Reading a minibinder interface on a phage connector protein

The target is a phage gp6-like head-tail connector protein from Bacillota. Its site combines aromatic residues (Y26, Y35, Y39, Y77, F78) with charged ones (D23, E30, K40, R74, D76), spread over helices and loops.

Target sequence: MNNEEKKEKLKELVQNNEEISIDKYYSTLEEIGDYESNYKDYMTTAPINVDIELSRLSNSDYELCTALLTMLLREDYFSNGSFEERYSNGQIMPVIERMIELLY

Starting binder: DDEFLRQYRDERHLRAAEAILRFVRRVLRRHRGGSEEERFRLVLKEFEEILDEMAEKFGEDREFLYRVFFRALQ

The predicted pose of the binder on its target:
């Protein structure tokens, strides 16, 4: 999938803010080929401190963004509702927006 | 559901079972258009990708987590 097609898919996530769907995020990442199952290899904290890792976003490359987003998706399996909470706290969309920016 | 979770009385076991049930339901929902065999294969693949994280998070061994996983698929 080329960068223009990836941008279109990621923009769909930004445009559909009405009800958050973690399944939509999973499906989108898998469709564009950017679900980073090895996200732990990109992390700098042990045990992983999600807030510290997210602070790296502003200087991130695309690969780190995919790892950060995957980290957030995986967190919800262990802490039910965390993805929705982080979305409402403004922690999810900046990752998506950075990914779109890096695909220009 | 509540019936599945009632078989787990230990709080640590219950937390792991809740997480695994939620995981299985979400993965199966994402692949509801596939054949039963393909859906099973995909949910098992994804479970094995997160298995070590679950073992660490819940303090449970892999054999216990697999048993819960296969029961949740029933």
């Amino acid at each position: 999938m080329n960068n223009e097609e990836k941008k279109e898919k990621l923009k769909e996530l930004v445009q559909n803010n009405e009800e958050i769907s973690i399944d939509k995020y999973y499906s989108t990442l898998e469709e564009i080929g950017d679900y980073e199952s090895n996200y732990k290899d990109y992390m700098t904290t042990a045990p992983i401190n999600v807030d510290i890792e997210l602070s790296r976003l502003s200087n991130s490359d695309y690969e780190l963004c995919t790892a950060l987003l995957t980290m957030l998706l995986r967190e919800d399996y262990f802490s039910n509702g965390s993805f929705e909470e982080r979305y409402s706290n403004g922690q999810i969309m900046p990752v998506i927006e950075r990914m779109i920016e890096l695909l220009y | 559901d509540d019936e599945f979770l009632r078989q787990y009385r230990d709080e640590r076991h219950l937390r792991a079972a809740e997480a695994i049930l939620r995981f299985v339901r979400r993965v199966l929902r994402r692949h509801r258009g596939g054949s039963e065999e393909e859906r099973f294969r995909l949910v098992l693949k994804e479970f094995e990708e997160i298995l070590d994280e679950m073992a660490e998070k819940f303090g449970e061994d892999r054999e216990f987590l697999y048993r819960v996983f296969f029961r949740a698929l029933q």

The 74-residue binder meets this site with its second and third helices. However believable, every structure and outcome here is computed rather than measured. Each design is compared with the incumbent, the best so far, and mutations always name binder residues.

Does V27T+E49Y weaken or strengthen binding to the target? Prediction: it weakens binding. V27 only grazes target Y77, and E49 sits loosely near target Y35, S37 and R74. The variant has no reliable pose, and such faint contacts do not explain the loss.

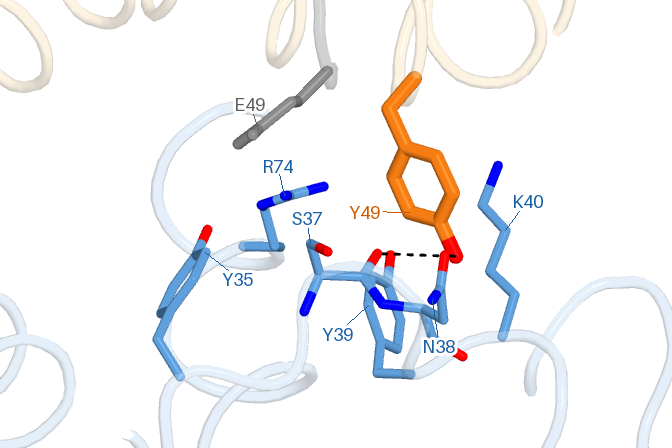
E49Y among target Y35, S37 and R74, with the old side chain gray, the new one orange and target residues blue. Here and below, any dashes link polar atoms that lie close in one sampled model; only those that persist from model to model count as bonds in the text.

What does F23V+F58L do to target engagement? Prediction: much stronger engagement. On helix 2, the smaller V23 still rests against target Y77, while L58 on helix 3 gives up steady contact with target F78. Binder E46 is now clear of the like-charged target E30 and hydrogen-bonds to target Y35. Removing bulky rings may let the helices seat better. This design becomes the incumbent.

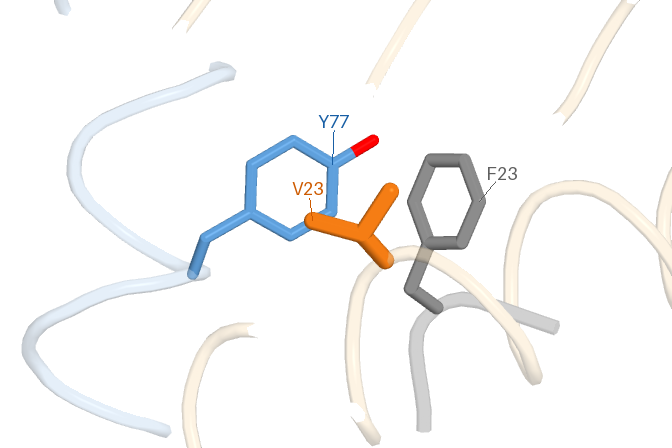
F23V beside target Y77.

Is the A19V+R26N+I50L variant expected to bind more strongly? Prediction: yes, it appears to. V19 extends its reach from target F78 to Y77, and L50 adds Y77 to its contact with target R74. N26 gives up arginine's links to target D76 and N80, but hydrogen-bonds to Y77 and touches target Y26. A snugger fit around Y77 may explain the gain, and all three mutations carry forward.

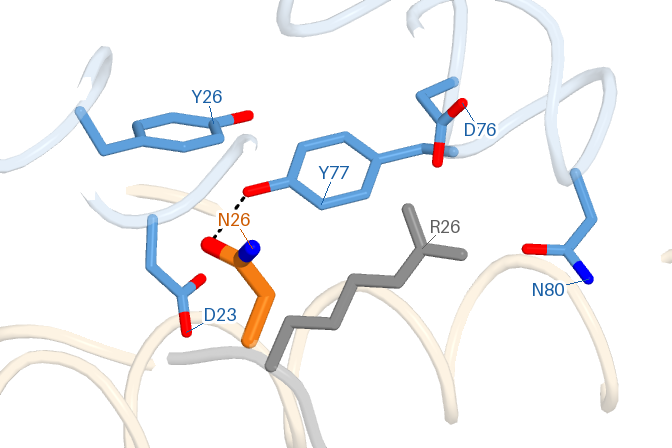
R26N among target Y26, D76, Y77 and N80.

Which direction does binding move with D52E+E53V? Prediction: upward. The longer E52 lies against target K40. V53 loses a hydrogen bond to target Y39, keeps K40 and F78, and adds target I48, a mostly greasy setting that plausibly suits valine. Binder K57 also gains a hydrogen bond to the I48 backbone. This design is the new incumbent.

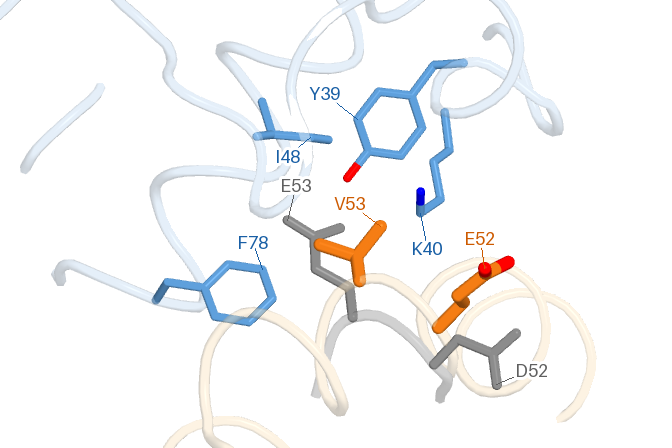
E53V and D52E with target Y39, K40, I48 and F78.

Suppose someone swaps in V23I+E46W+E49Q. Is that an upgrade for binding? Prediction: no, a large downgrade, with no dependable pose. In the incumbent, E46 and E49 on helix 3 both form salt bridges with target R74, and E46 hydrogen-bonds to target Y35 and Y77. Removing both charges is a likely cause, though the larger I23 could also crowd Y77.

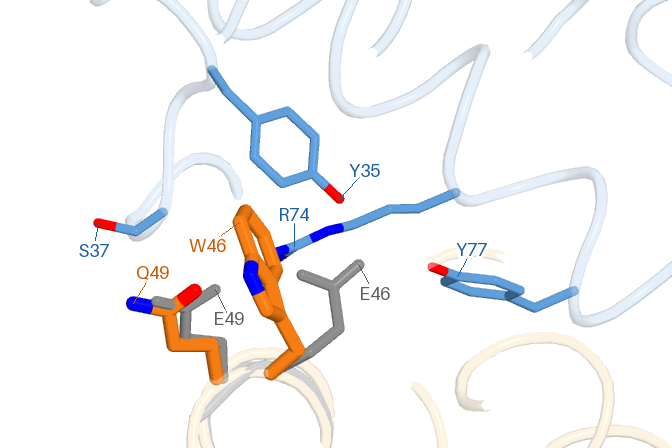
E46W and E49Q, overlaid on the incumbent's pose, near target Y35, S37, R74 and Y77.

Weaker or stronger: the binder with V19L+K57R? Prediction: weaker. L19 touches target Y77 and F78 as valine does. R57 stays against F78 but lacks lysine's hydrogen bond to the target I48 backbone. Binder R22, E56 and L58 lose some packing too, so the larger side chains may disturb the fit.

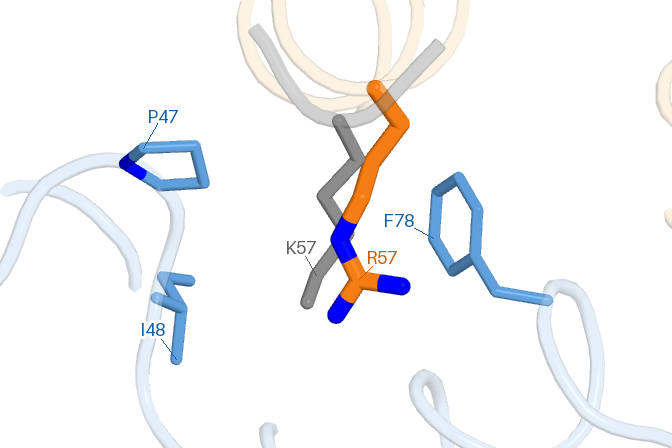
K57R beside target P47, I48 and F78.

Does R22F+E46R+E49A strengthen or weaken binding? Prediction: it weakens it severely, and no trustworthy pose emerges. Phenylalanine cannot make R22's hydrogen bond to the target Y77 backbone. Both acidic partners of target R74 also disappear, one replaced by a positive charge that could repel it.

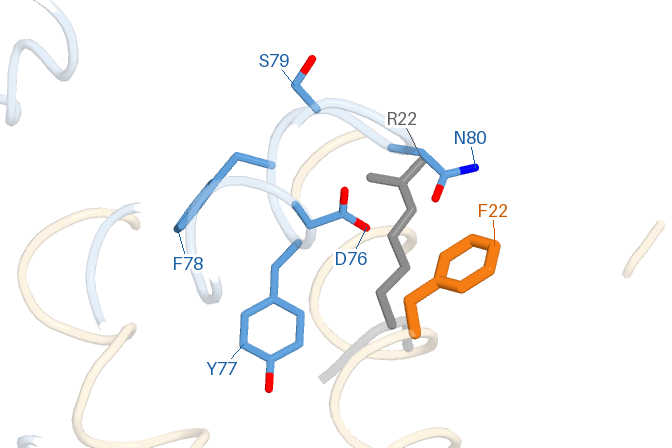
R22F, overlaid on the incumbent's pose, near target D76, Y77 and N80.

What follows for target engagement from K57R+F70E? Prediction: probably no change. R57 again loses the backbone bond to target I48, but here forms a salt bridge with target E75. Position 70, on helix 4, makes no lasting contact either way. Arginine thus seems tolerable at 57, which casts suspicion on V19L in the earlier pairing. The incumbent stays.

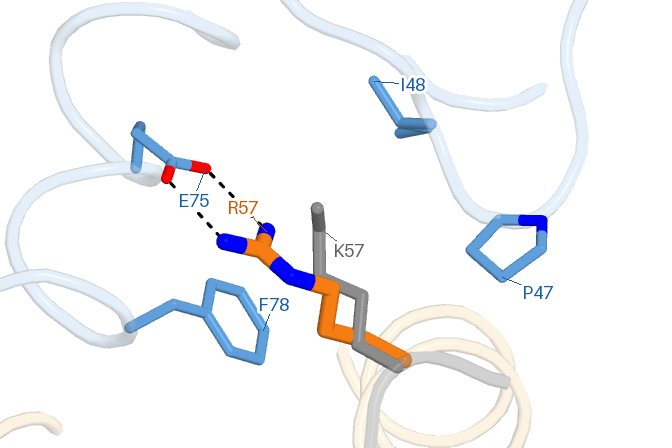
K57R with target I48, E75 and F78.

Should the E46L+E52D variant bind more strongly? Prediction: no, far more weakly, without a reliable pose. Leucine can offer neither E46's hydrogen bonds to the target tyrosines nor its charge to target R74. D52 shortens the side chain lying against target K40, but an earlier incumbent docks with that aspartate, so E46L is the likelier cause.

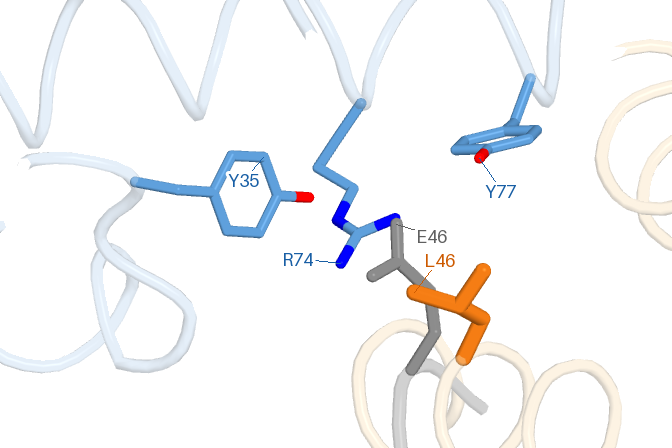
E46L near target Y35, R74 and Y77.

Which way does binding go with K45A+E49L? Prediction: sharply downward, and the model cannot settle on a pose. K45 only brushes target S37, whereas E49 rests against it and pairs with target R74. Losing that salt bridge seems the more probable explanation, though the mutations are not separated.

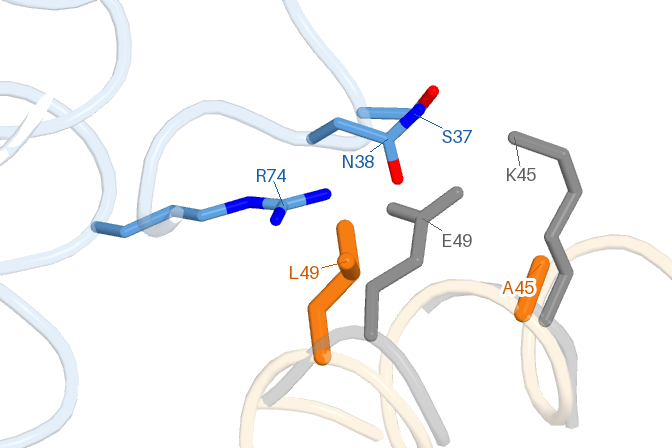
E49L and K45A, overlaid on the incumbent's pose, near target S37, N38 and R74.

Would swapping in N26S+E46K be an upgrade for binding? Prediction: no, a steep downgrade, with no credible docking. Serine is shorter than the asparagine that touches target Y26 and hydrogen-bonds to target Y77. Lysine at 46 puts a positive charge where target R74 has a negative partner, which probably matters more.

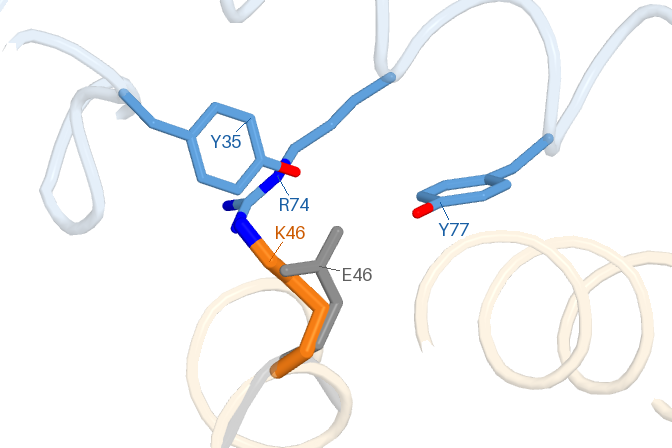
E46K, overlaid on the incumbent's pose, near target Y35, R74 and Y77.

Is the binder with R15Y+R30S weaker or stronger? Prediction: much weaker. Position 15 merely skims the target before and after. R30, on helix 2, lies against target Y26 and forms a salt bridge with target E30, and serine does neither. The binder shifts and helix 3 loses contacts with target S37, Y39 and K40, suggesting that R30 helps anchor the whole pose.

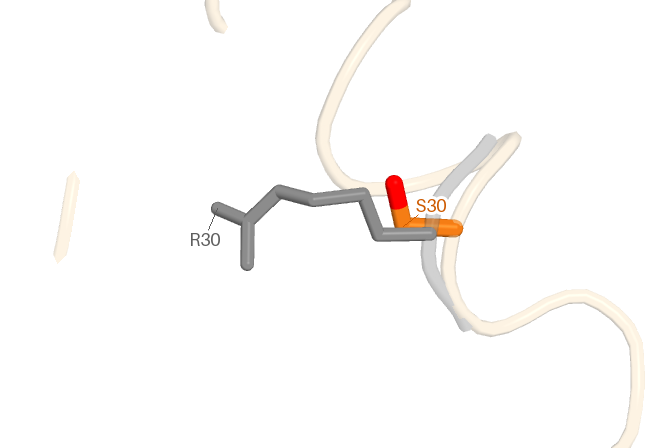
R30S, with the incumbent overlaid on the variant's pose and no target residue near enough to draw.

Does R22Y+K45T weaken or strengthen binding? Prediction: it weakens it greatly. Y22 hydrogen-bonds to target D76 and still touches target Y77, but loses arginine's bond to the Y77 backbone and its contact with target N80. T45 gives up only a glancing touch on target S37. The new hydrogen bond appears a poor substitute for what arginine provides.

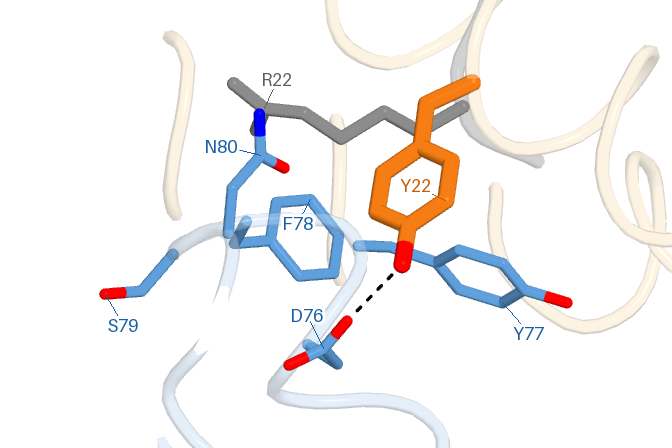
R22Y among target D76, Y77 and N80.

How does V23Y+R30K affect target engagement? Prediction: far weaker engagement, with no dependable pose. Tyrosine returns a large ring to the spot where valine fits against target Y77. Lysine keeps the charge facing target E30 but lacks arginine's flat end group, which may suit target Y26. Either could be responsible.

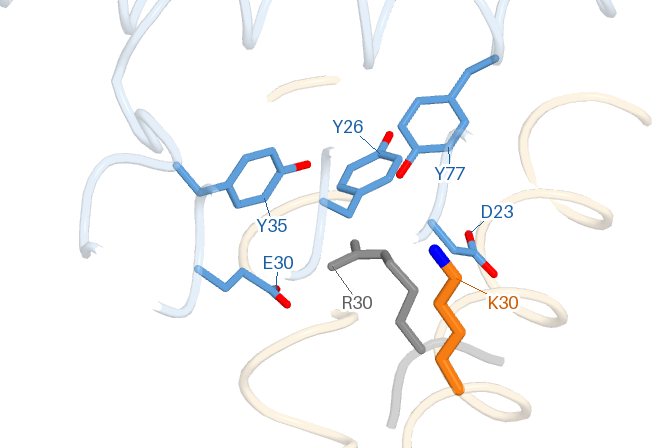
R30K, overlaid on the incumbent's pose, near target Y26 and E30.

Is the N26S+F40R+L50I variant expected to bind more strongly? Prediction: no, it appears comparable. S26 still touches target Y77 but loses the hydrogen bond and target Y26. I50 keeps target R74 and Y77 while losing Y39, and binder position 40 stays off the interface. Binder R30 gains a hydrogen bond to Y77, perhaps compensating. The incumbent stays, and serine's tolerance here points to E46K in the earlier pairing.

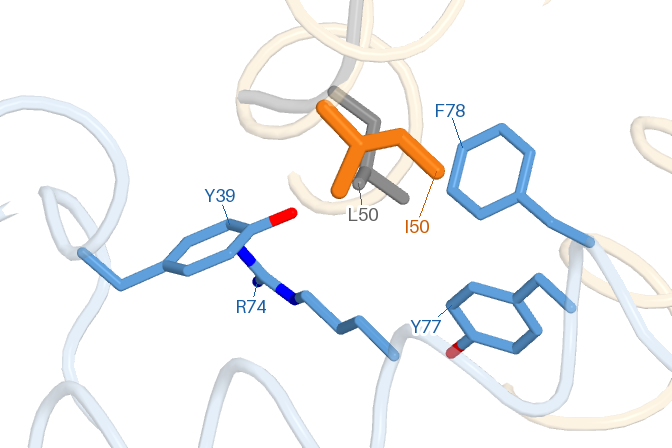
L50I among target Y39, R74, Y77 and F78.

Where does binding move with R30F+E49D? Prediction: far downward, with no convincing pose. Phenylalanine cannot pair with target E30. Aspartate keeps the negative charge at 49 but may be too short to reach target R74, so both salt bridges could be lost.

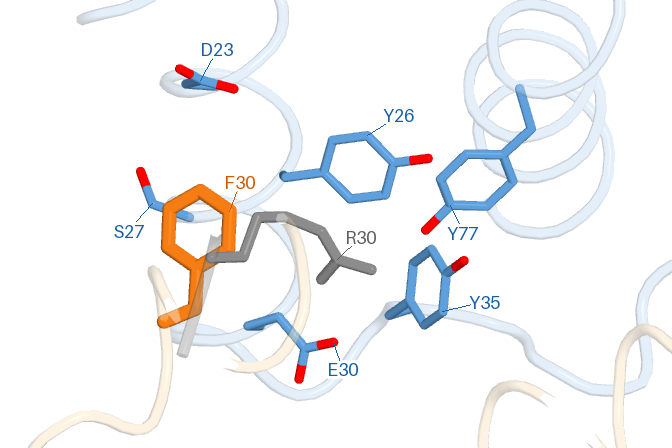
R30F near target D23, Y26 and E30.

Suppose someone tries R30K+E46V+E56M. Is that an upgrade for binding? Prediction: no, a major downgrade, and the docking is unresolved. Valine removes E46's polar links to target Y35, R74 and Y77, methionine removes E56's charge pairing with target K40, and lysine alters the contact with target Y26 and E30. The blame cannot be divided.

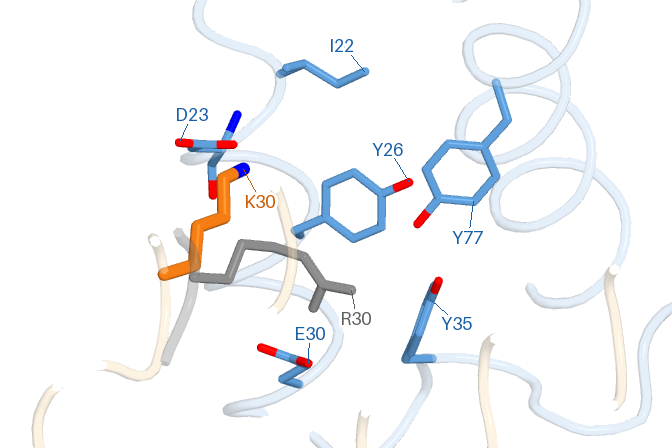
R30K, overlaid on the incumbent's pose, near target D23, Y26 and E30.

The best design overall carries A19V+F23V+R26N+I50L+D52E+E53V+F58L. Its interface is modelled with confidence, and it is predicted to bind far better than the start.

Final binder: DDEFLRQYRDERHLRAAEVILRVVRNVLRRHRGGSEEERFRLVLKEFEELLEVMAEKLGEDREFLYRVFFRALQ

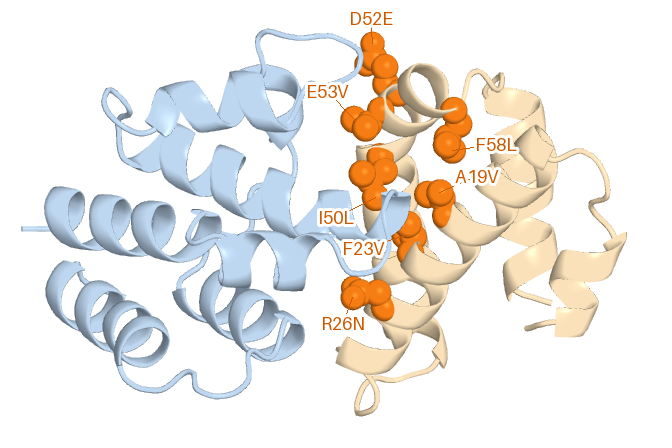
The final complex, with the target pale blue, the binder pale orange and side chains that differ from the start as orange spheres.

The predictions favor modest hydrophobic side chains around target Y77 and F78: valine at binder positions 19, 23 and 53, leucine at 58, and leucine or isoleucine at 50, alongside M54. A small polar residue suits 26, and lysine or arginine serves at 57.

Around that patch, they favor specific charged partners on the binder. E46 and E49 engage target R74, with E46 also bonding to target Y35 and Y77. R30 meets target Y26 and E30, and R22 holds the Y77 backbone. Binder R29 faces target D23, and E52 and E56 face target K40, though these are less well tested.

Avoid extra bulk at binder positions 19 and 23, and avoid replacing R22, R30, E46 or E49. Every design altering one of those four is predicted to bind more weakly, even when the charge is kept, although each also carries other mutations, so the evidence lies in the repeated pattern.